The target is the HTH domain-containing protein of Dubosiella newyorkensis.

Target sequence: MNRNYFTEEQIKQLKSNTYTKYVSPKTLKFTDEFKELFLEKYLQGFSPKVIFIEAGYDPLVVGERRMANTAFLVMKKDSEVKKSTEDSEVKHLKSEVKALRKELETLKKIIALGSSPKSKDF

Starting minibinder sequence: SIDLDEAAGDPDKLHKFIDDLLDALDKAAKSSSSGTSTAIDTLADQVQFIGDGYDDPKEAVAALKKAIDAFS

Predicted complex (target, then binder):
């Protein structure tokens, strides 16, 4: 199991890439800009390896595990964003339906009052 | 050693904790039987995933605690 730790020279190489947010001997983090680019390309059908190469990374330095983990993380984040948006939309719609039901019940009461009380006077 | 609660409040302390933890796990895997070494390597992979992938230190610490507890 290769975790692709970095030499000092590899850290310098990685730091020179503007898509690198943070790097240490054992850790590599990417900017939000890279994650957005990665998602866009990945959804278009580009492999993780090609996306990293086109962004200026050496796949042998980054490693297969990190490239696969990046794909998993950006897809997981995208799924969470879509679900949160859908949940917000559903909550808004539920509130609108509830308000409309209250208006209908009020109208039903008005109609019933106009129909019922008159029978005693006529 | 760095307290995990301190790491939750400071990204630099979290990064150091993760690098130190990975170093300790790598050493323990080398000195262990093949079955135990495999389990330690699995935990190390999880620690690296958390260190690389979590931007919020509080979420990273929570995930680290879960991974360590599951290993224990």
């Amino acid at each position: 199991m290769n975790r692709n730790y970095f030499t000092e020279e590899q850290i310098k190489q990685l730091k020179s890439n503007t898509y690198t947010k943070y790097v240490s001997p054992k850790t590599l983090k990417f900017t939000d800009e890279f994650k957005e680019l990665f998602l866009e390309k990945y959804l278009q059908g580009f492999s993780p390896k090609v996306i990293f190469i086109e962004a200026g990374y050496d796949p042998l330095v980054v490693g297969e595990r990190r490239m696969a983990n990046t794909a998993f993380l950006v897809m997981k984040k995208d799924s969470e964003v879509k679900k949160s948006t859908e949940d917000s939309e559903v909550k808004h719609l539920k509130s609108e339906v509830k308000a409309l039901r209250k208006e209908l019940e009020t109208l039903k009461k008005i109609i019933a009052l106009g129909s019922s009380p008159k029978s005693k006077d006529f | 050693s760095i307290d995990l609660d301190e790491a939750a409040g400071d990204p630099d302390k979290l990064h150091k904790f993760i690098d130190d933890l990975l170093d300790a796990l790598d050493k323990a895997a080398k000195s262990s039987s093949s079955g135990t070494s495999t389990a330690i390597d699995t935990l190390a992979d999880q620690v690296q995933f958390i260190g690389d992938g979590y931007d919020d230190p509080k979420e990273a610490v929570a995930a680290l605690k879960k991974a360590i507890d599951a290993f224990s």

All structures and binding effects described here are computed predictions rather than measurements.

The first mutant is D19->L/D45->V. Binder D19 hydrogen-bonds to target S24 and T27 and rests against K26, while binder D45 forms salt bridges with target R3 and R65. This variant is predicted to engage the target far less strongly than the starting sequence, which remains the working design. No reliable complex emerges, plausibly because aliphatic side chains cannot satisfy these hydroxyl and guanidinium groups.

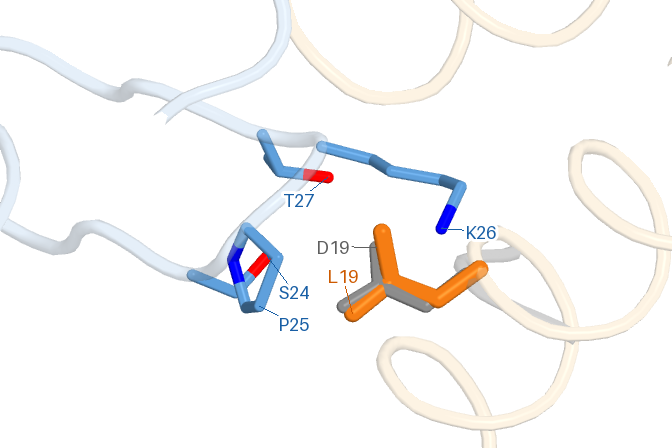
D19->L is laid onto the earlier pose near target S24, K26 and T27, with the old side chain gray, the new one orange and target residues blue. These views use one predicted model apiece and draw its polar contacts as dashes; the discussion ignores those that don't recur across predictions.

In H15->W/D41->W, the original histidine lies against target Y22 and K29, and the aspartate pairs with target R3. With these replacements, the binder may well bind much less avidly in the prediction. Its placement is uncertain, and either the bulk of the indole rings or the lost charge could be responsible.

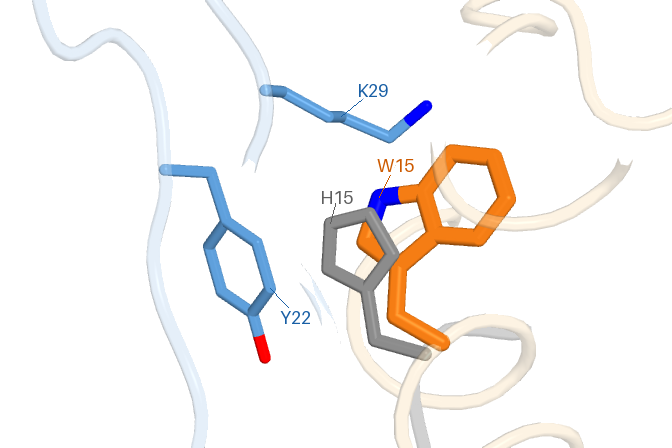
H15->W is superimposed on the earlier pose beside target Y22 and K29.

H15->N/D52->E alters the same histidine together with D52, which hydrogen-bonds to the backbone of target L28 and forms a salt bridge with target R66. Following these replacements, the target is expected to be bound far better, and the mutant becomes the working design. Binder N15 stays against target Y22 and gains a hydrogen bond to K29. Binder E52 retains the aspartate's polar interactions, while its longer side chain packs against target T27, L28 and R66. Nearby, binder Q48 gains a hydrogen bond to the backbone of target K26. Either replacement, or both, could account for the improvement.

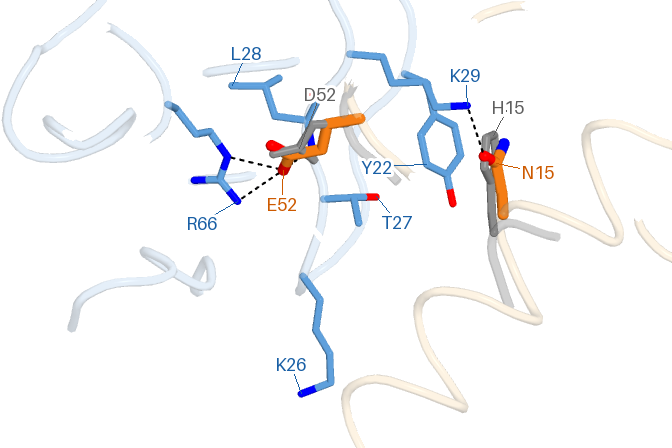
H15->N/D52->E is shown with target Y22, T27, L28, K29 and R66.

F49->E/E52->D shortens that glutamate again and replaces a phenylalanine that packs against N69, F72 and L73 on a target helix. As a variant of the working design, it is a much weaker predicted binder. Binder E49 pairs with target R65 but loses F72 and L73, and binder D52 keeps only its polar contacts. The added salt bridge apparently cannot compensate for the lost packing.

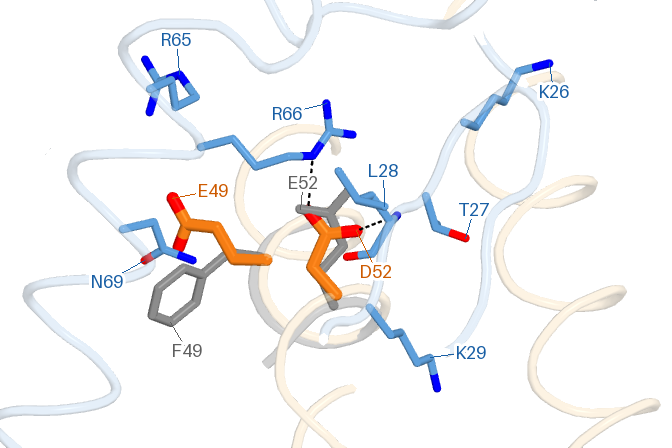
F49->E/E52->D is shown with target L28, R65, R66 and N69.

In D19->Y/D26->Y, the first aspartate hydrogen-bonds to target S24, and the second pairs with target R3 and K26 and hydrogen-bonds to Y5. Bearing these replacements, the binder is predicted to bind far less strongly. No dependable binding mode is found. Tyrosine can form hydrogen bonds, but its size and neutrality probably suit this basic surface poorly.

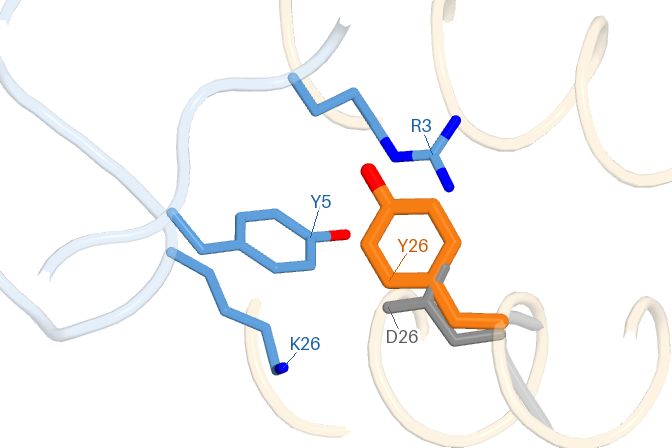
D26->Y is overlaid on the earlier pose near target R3, Y5 and K26.

Q48->R/F49->T changes the phenylalanine and its neighbour Q48, which hydrogen-bonds to the backbone of target R3 and K26. The net predicted effect is much poorer binding. The complex is not modelled with confidence. Arginine would bring positive charge into an already basic region, and threonine would offer far less hydrophobic surface than a phenyl ring.

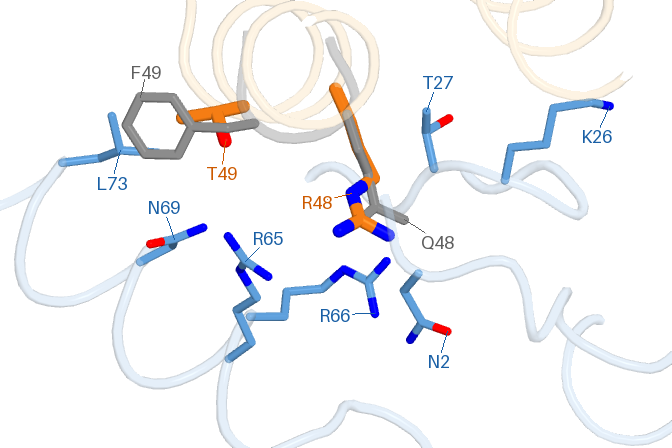
Q48->R/F49->T is shown with target K26, R65, R66, N69 and L73.

A44->Y/Q48->D replaces the same glutamine and an alanine lying against target R3. The variant is computed to engage the target far less strongly than the working design. Its position on the target is unresolved. Tyrosine may crowd R3, while aspartate is shorter than glutamine and lacks its hydrogen-bond donor.

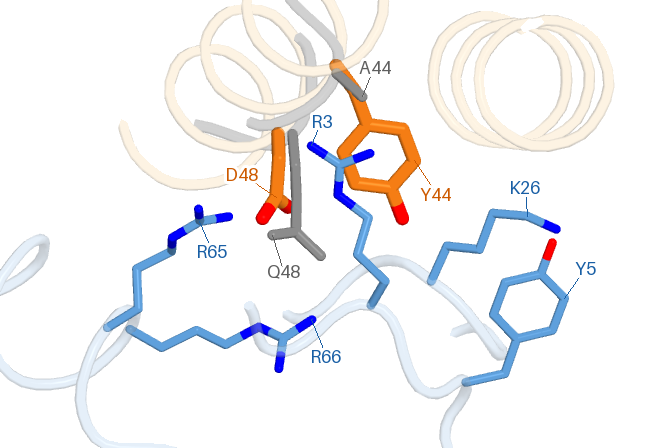
A44->Y/Q48->D is shown with target R3, Y5 and K26.

A44->S/Q48->E treats these two contacts with target R3 more conservatively in size. With this pair, the binder may well bind much less avidly, according to the prediction. Again there is no trustworthy complex. Glutamate matches glutamine in length but cannot donate a hydrogen bond to a backbone carbonyl, which suggests a need for the amide, although the serine may also contribute.

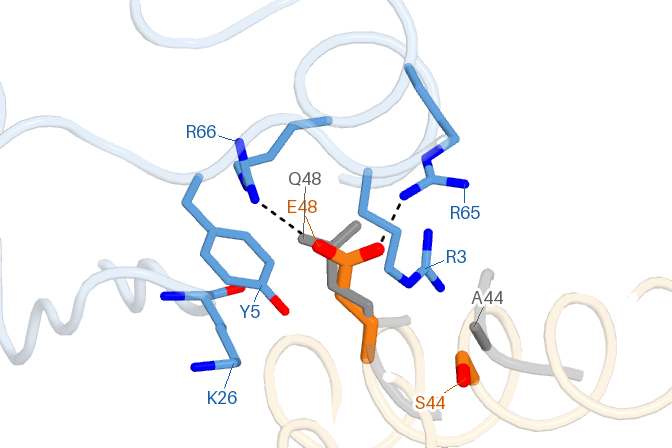
A44->S/Q48->E is shown near target R3, Y5 and K26.

In D41->L/D55->V, helical D41 pairs with target R3, while D55, in a binder loop, pairs with target K21 and K35 and lies near the like-charged D32. Following these replacements, the target is expected to be bound far worse. No credible arrangement results, suggesting that the lost salt bridges outweigh any relief of repulsion from target D32.

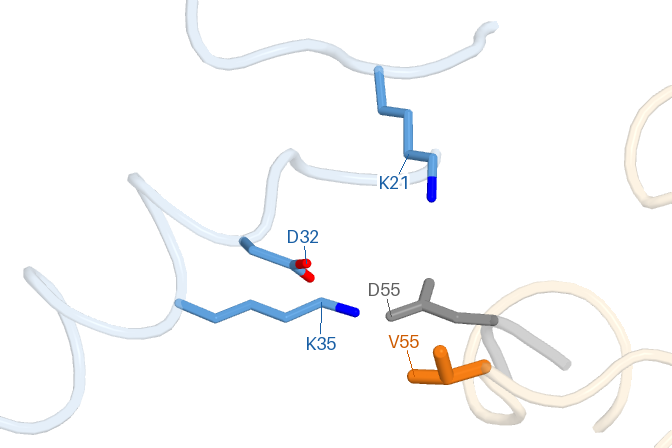
D55->V is shown with target K21, D32 and K35.

A44->K/E52->D changes the alanine beside target R3 and the glutamate that contacts target T27, L28 and R66. Relative to the working design, this is a far weaker binder in the model. The docking is too uncertain to assign contacts. Lysine could repel target R3, and aspartate presumably gives up packing as before.

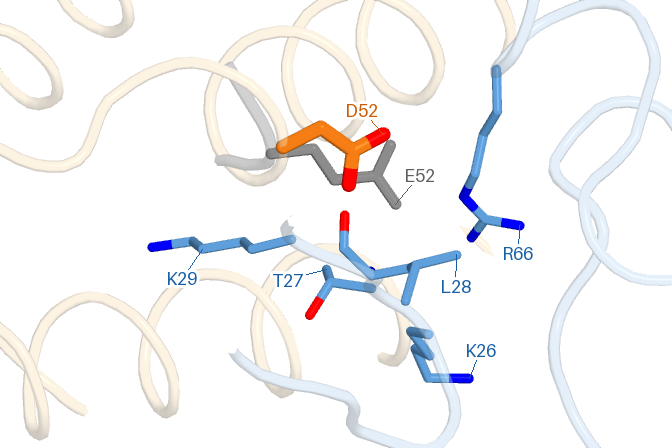
E52->D is laid onto the earlier pose beside target T27, L28 and R66.

E52->Q/S72->Q neutralizes that glutamate and replaces the binder's terminal serine, which has no persistent target contact. Bearing these replacements, the binder is predicted to bind less strongly. Binder Q72 also makes no lasting contact. Binder Q52 loses the salt bridge and the contacts with target T27 and L28, instead hydrogen-bonding to target N69, T70 and the R66 backbone and touching L73. Together with the aspartate variants, this suggests that both charge and length matter at position 52.

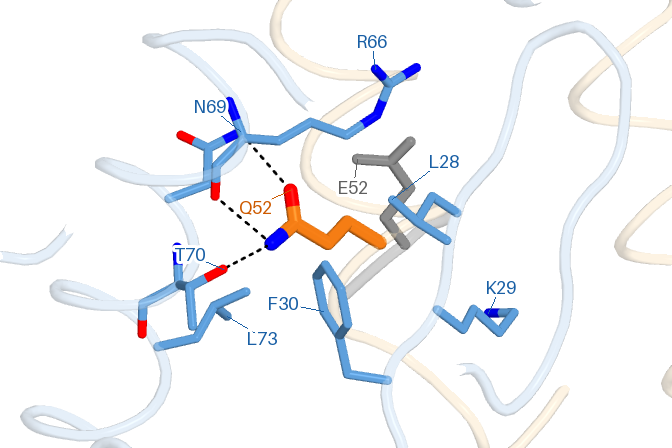
E52->Q is shown with target L28, R66, N69, T70 and L73.

F49->Q/D55->E replaces the ring lying on target N69, F72 and L73 and lengthens the aspartate paired with target K21 and K35. The computed result is much poorer binding. Binder E55 preserves those salt bridges, whereas binder Q49 merely grazes target R65. Loss of aromatic packing is the likelier cause, consistent with the glutamate and threonine variants at position 49.

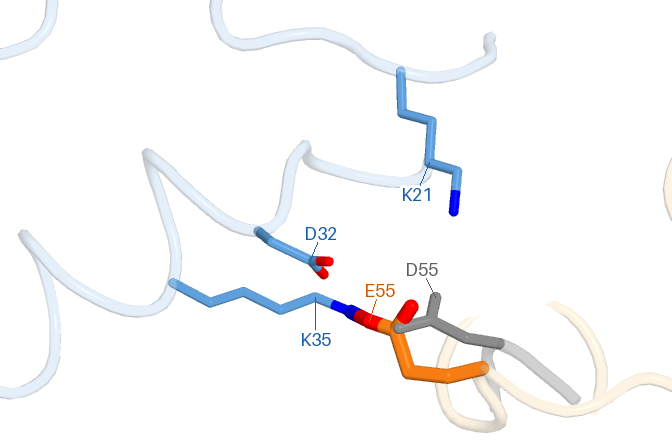
D55->E is shown beside target K21, D32 and K35.

In L22->F/A44->E, the leucine rests against target K26 and the alanine against target R3. This variant is predicted to engage the target far less strongly than the working design. Binder F22 still contacts target K26, and binder E44 forms salt bridges with target R3 and K26. However, the binder shifts, and its D41, D45 and Q48 lose polar interactions with target R3. The larger side chains seem to disturb an established network despite the complementary charge.

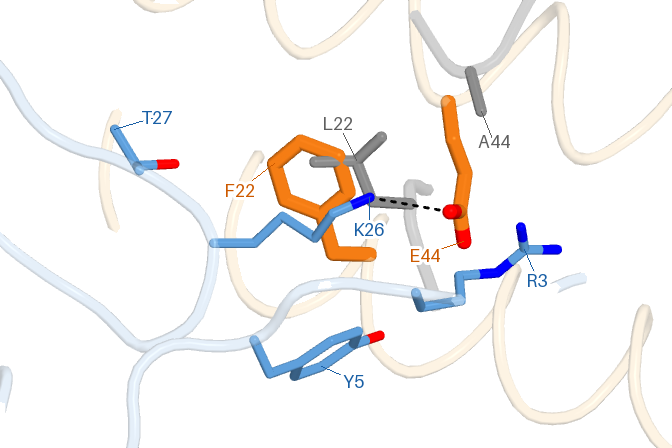
L22->F/A44->E is shown with target R3, Y5, K26 and T27.

D3->S/G53->S changes a binder loop residue with no steady target contact and a helical glycine that only brushes target L73. With these replacements, the binder may well bind more avidly in the prediction, and this mutant becomes the working design. Binder S3 still has no stable contact, while binder S53 packs against target L73, possibly filling space left by glycine. Binder D26 loses its salt bridge to target K26, which therefore seems dispensable. A contribution from the reduced charge at binder position 3 cannot be excluded.

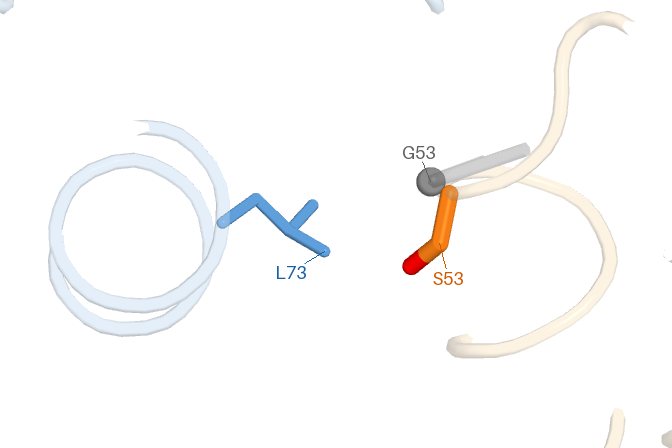
G53->S is shown next to target L73.

N15->Q/E52->D lengthens the asparagine that contacts target Y22 and K29 and shortens the glutamate lying against target T27, L28 and R66. Following this exchange, the target is expected to be bound far worse than by the working design. Binder Q15 hydrogen-bonds to target T27 instead of K29, and binder D52 again keeps its polar contacts without the packing. Every return to aspartate so far accompanies a large predicted loss, though always alongside another replacement.

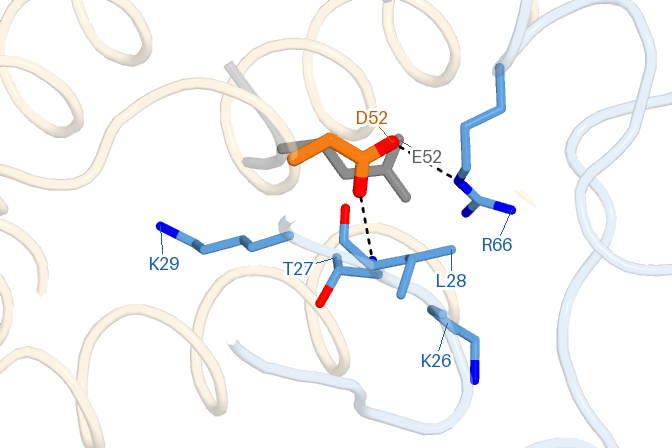
E52->D is shown with target T27, L28, K29 and R66.

Q48->A/G51->A replaces the glutamine bonded to the backbone of target R3 and K26, and a glycine whose own backbone hydrogen-bonds to target K29. As a variant of the working design, it is a much weaker predicted binder. Binder A48 only packs against target K26, and binder A51 makes marginal contact with target T27 and K29. The hydrogen bonds at both positions disappear, perhaps because one methyl group cannot replace an amide and the other obstructs close approach.

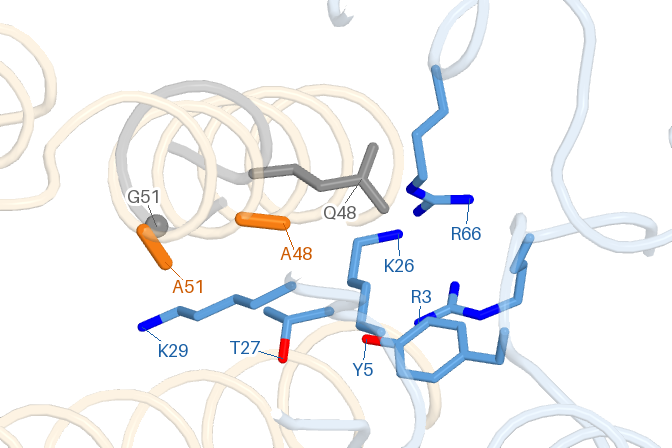
Q48->A/G51->A is shown with target R3, K26, T27 and K29.

In D41->G/Y54->H, the aspartate engages target R3 through a backbone hydrogen bond and a salt bridge, while the loop tyrosine scarcely reaches target K29. Bearing these replacements, the binder is computed to bind far less strongly. Binder G41 keeps the backbone bond but has no charge, and binder H54 remains peripheral. The missing salt bridge is a plausible cause, in keeping with the tryptophan and leucine variants, and glycine may also destabilize the helix.

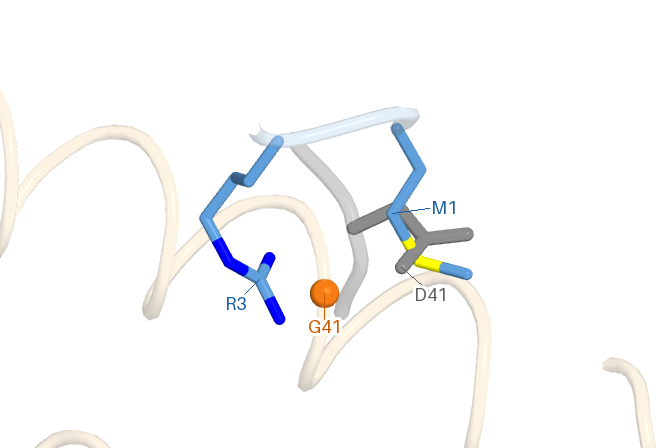
D41->G is shown beside target M1 and R3.

L22->Y/A44->E revisits the leucine against target K26 and the alanine against target R3. The predicted consequence is much poorer binding. Binder Y22 packs against target K26 and binder E44 pairs with that lysine, but the binder moves and its Q48 loses contact with target R3. The resemblance to L22->F/A44->E suggests that this region accommodates added bulk poorly, without showing which position is responsible.

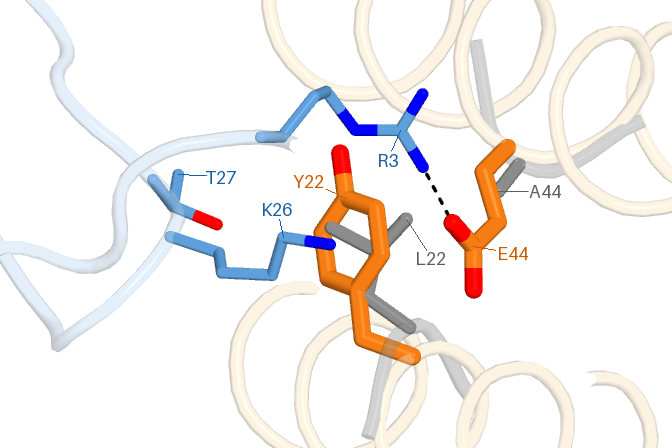
L22->Y/A44->E is shown with target R3, K26 and T27, with the old binder laid onto the new pose.

The best design overall carries D3->S/H15->N/D52->E/G53->S. It is predicted to bind far better than the starting sequence, and its interface is modelled with confidence.

Final sequence: SISLDEAAGDPDKLNKFIDDLLDALDKAAKSSSSGTSTAIDTLADQVQFIGESYDDPKEAVAALKKAIDAFS

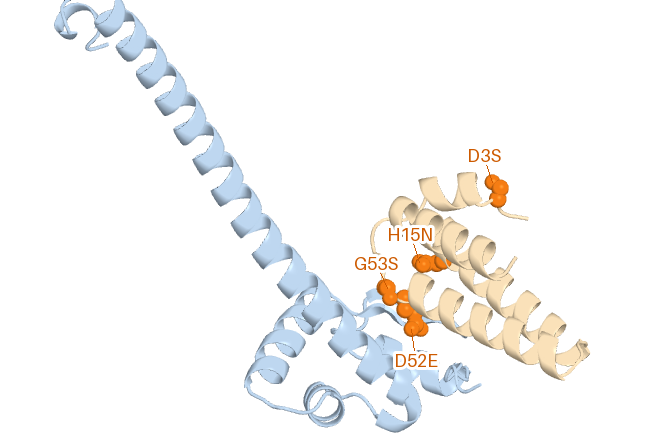
The final complex is shown with the target pale blue, the binder pale orange and side chains that differ from the start as orange spheres.

The predictions favor a binder that meets this basic surface with precisely placed carboxylates: D26, D41 and D45 around target R3, with D45 also reaching target R65, and an acidic residue at position 55 facing target K21 and K35. At position 52 they favor glutamate, which combines a salt bridge to target R66 with packing against target T27 and L28. Hydrogen bonds come from binder D19 to target S24, from binder N15 and the G51 backbone to target K29, and from binder Q48 to the backbone of target R3 and K26. Binder F49 covers target F72 and L73, with the small S53 alongside.

Since the replacements come in pairs, these preferences remain inferences. The predictions disfavor hydrophobic residues in place of the interface carboxylates, polar residues at position 49, loss of the amide at 48, a shorter or neutral side chain at 52, and added bulk at 22, 44 or 51. They also argue against adding salt bridges at the expense of existing packing or backbone hydrogen bonds.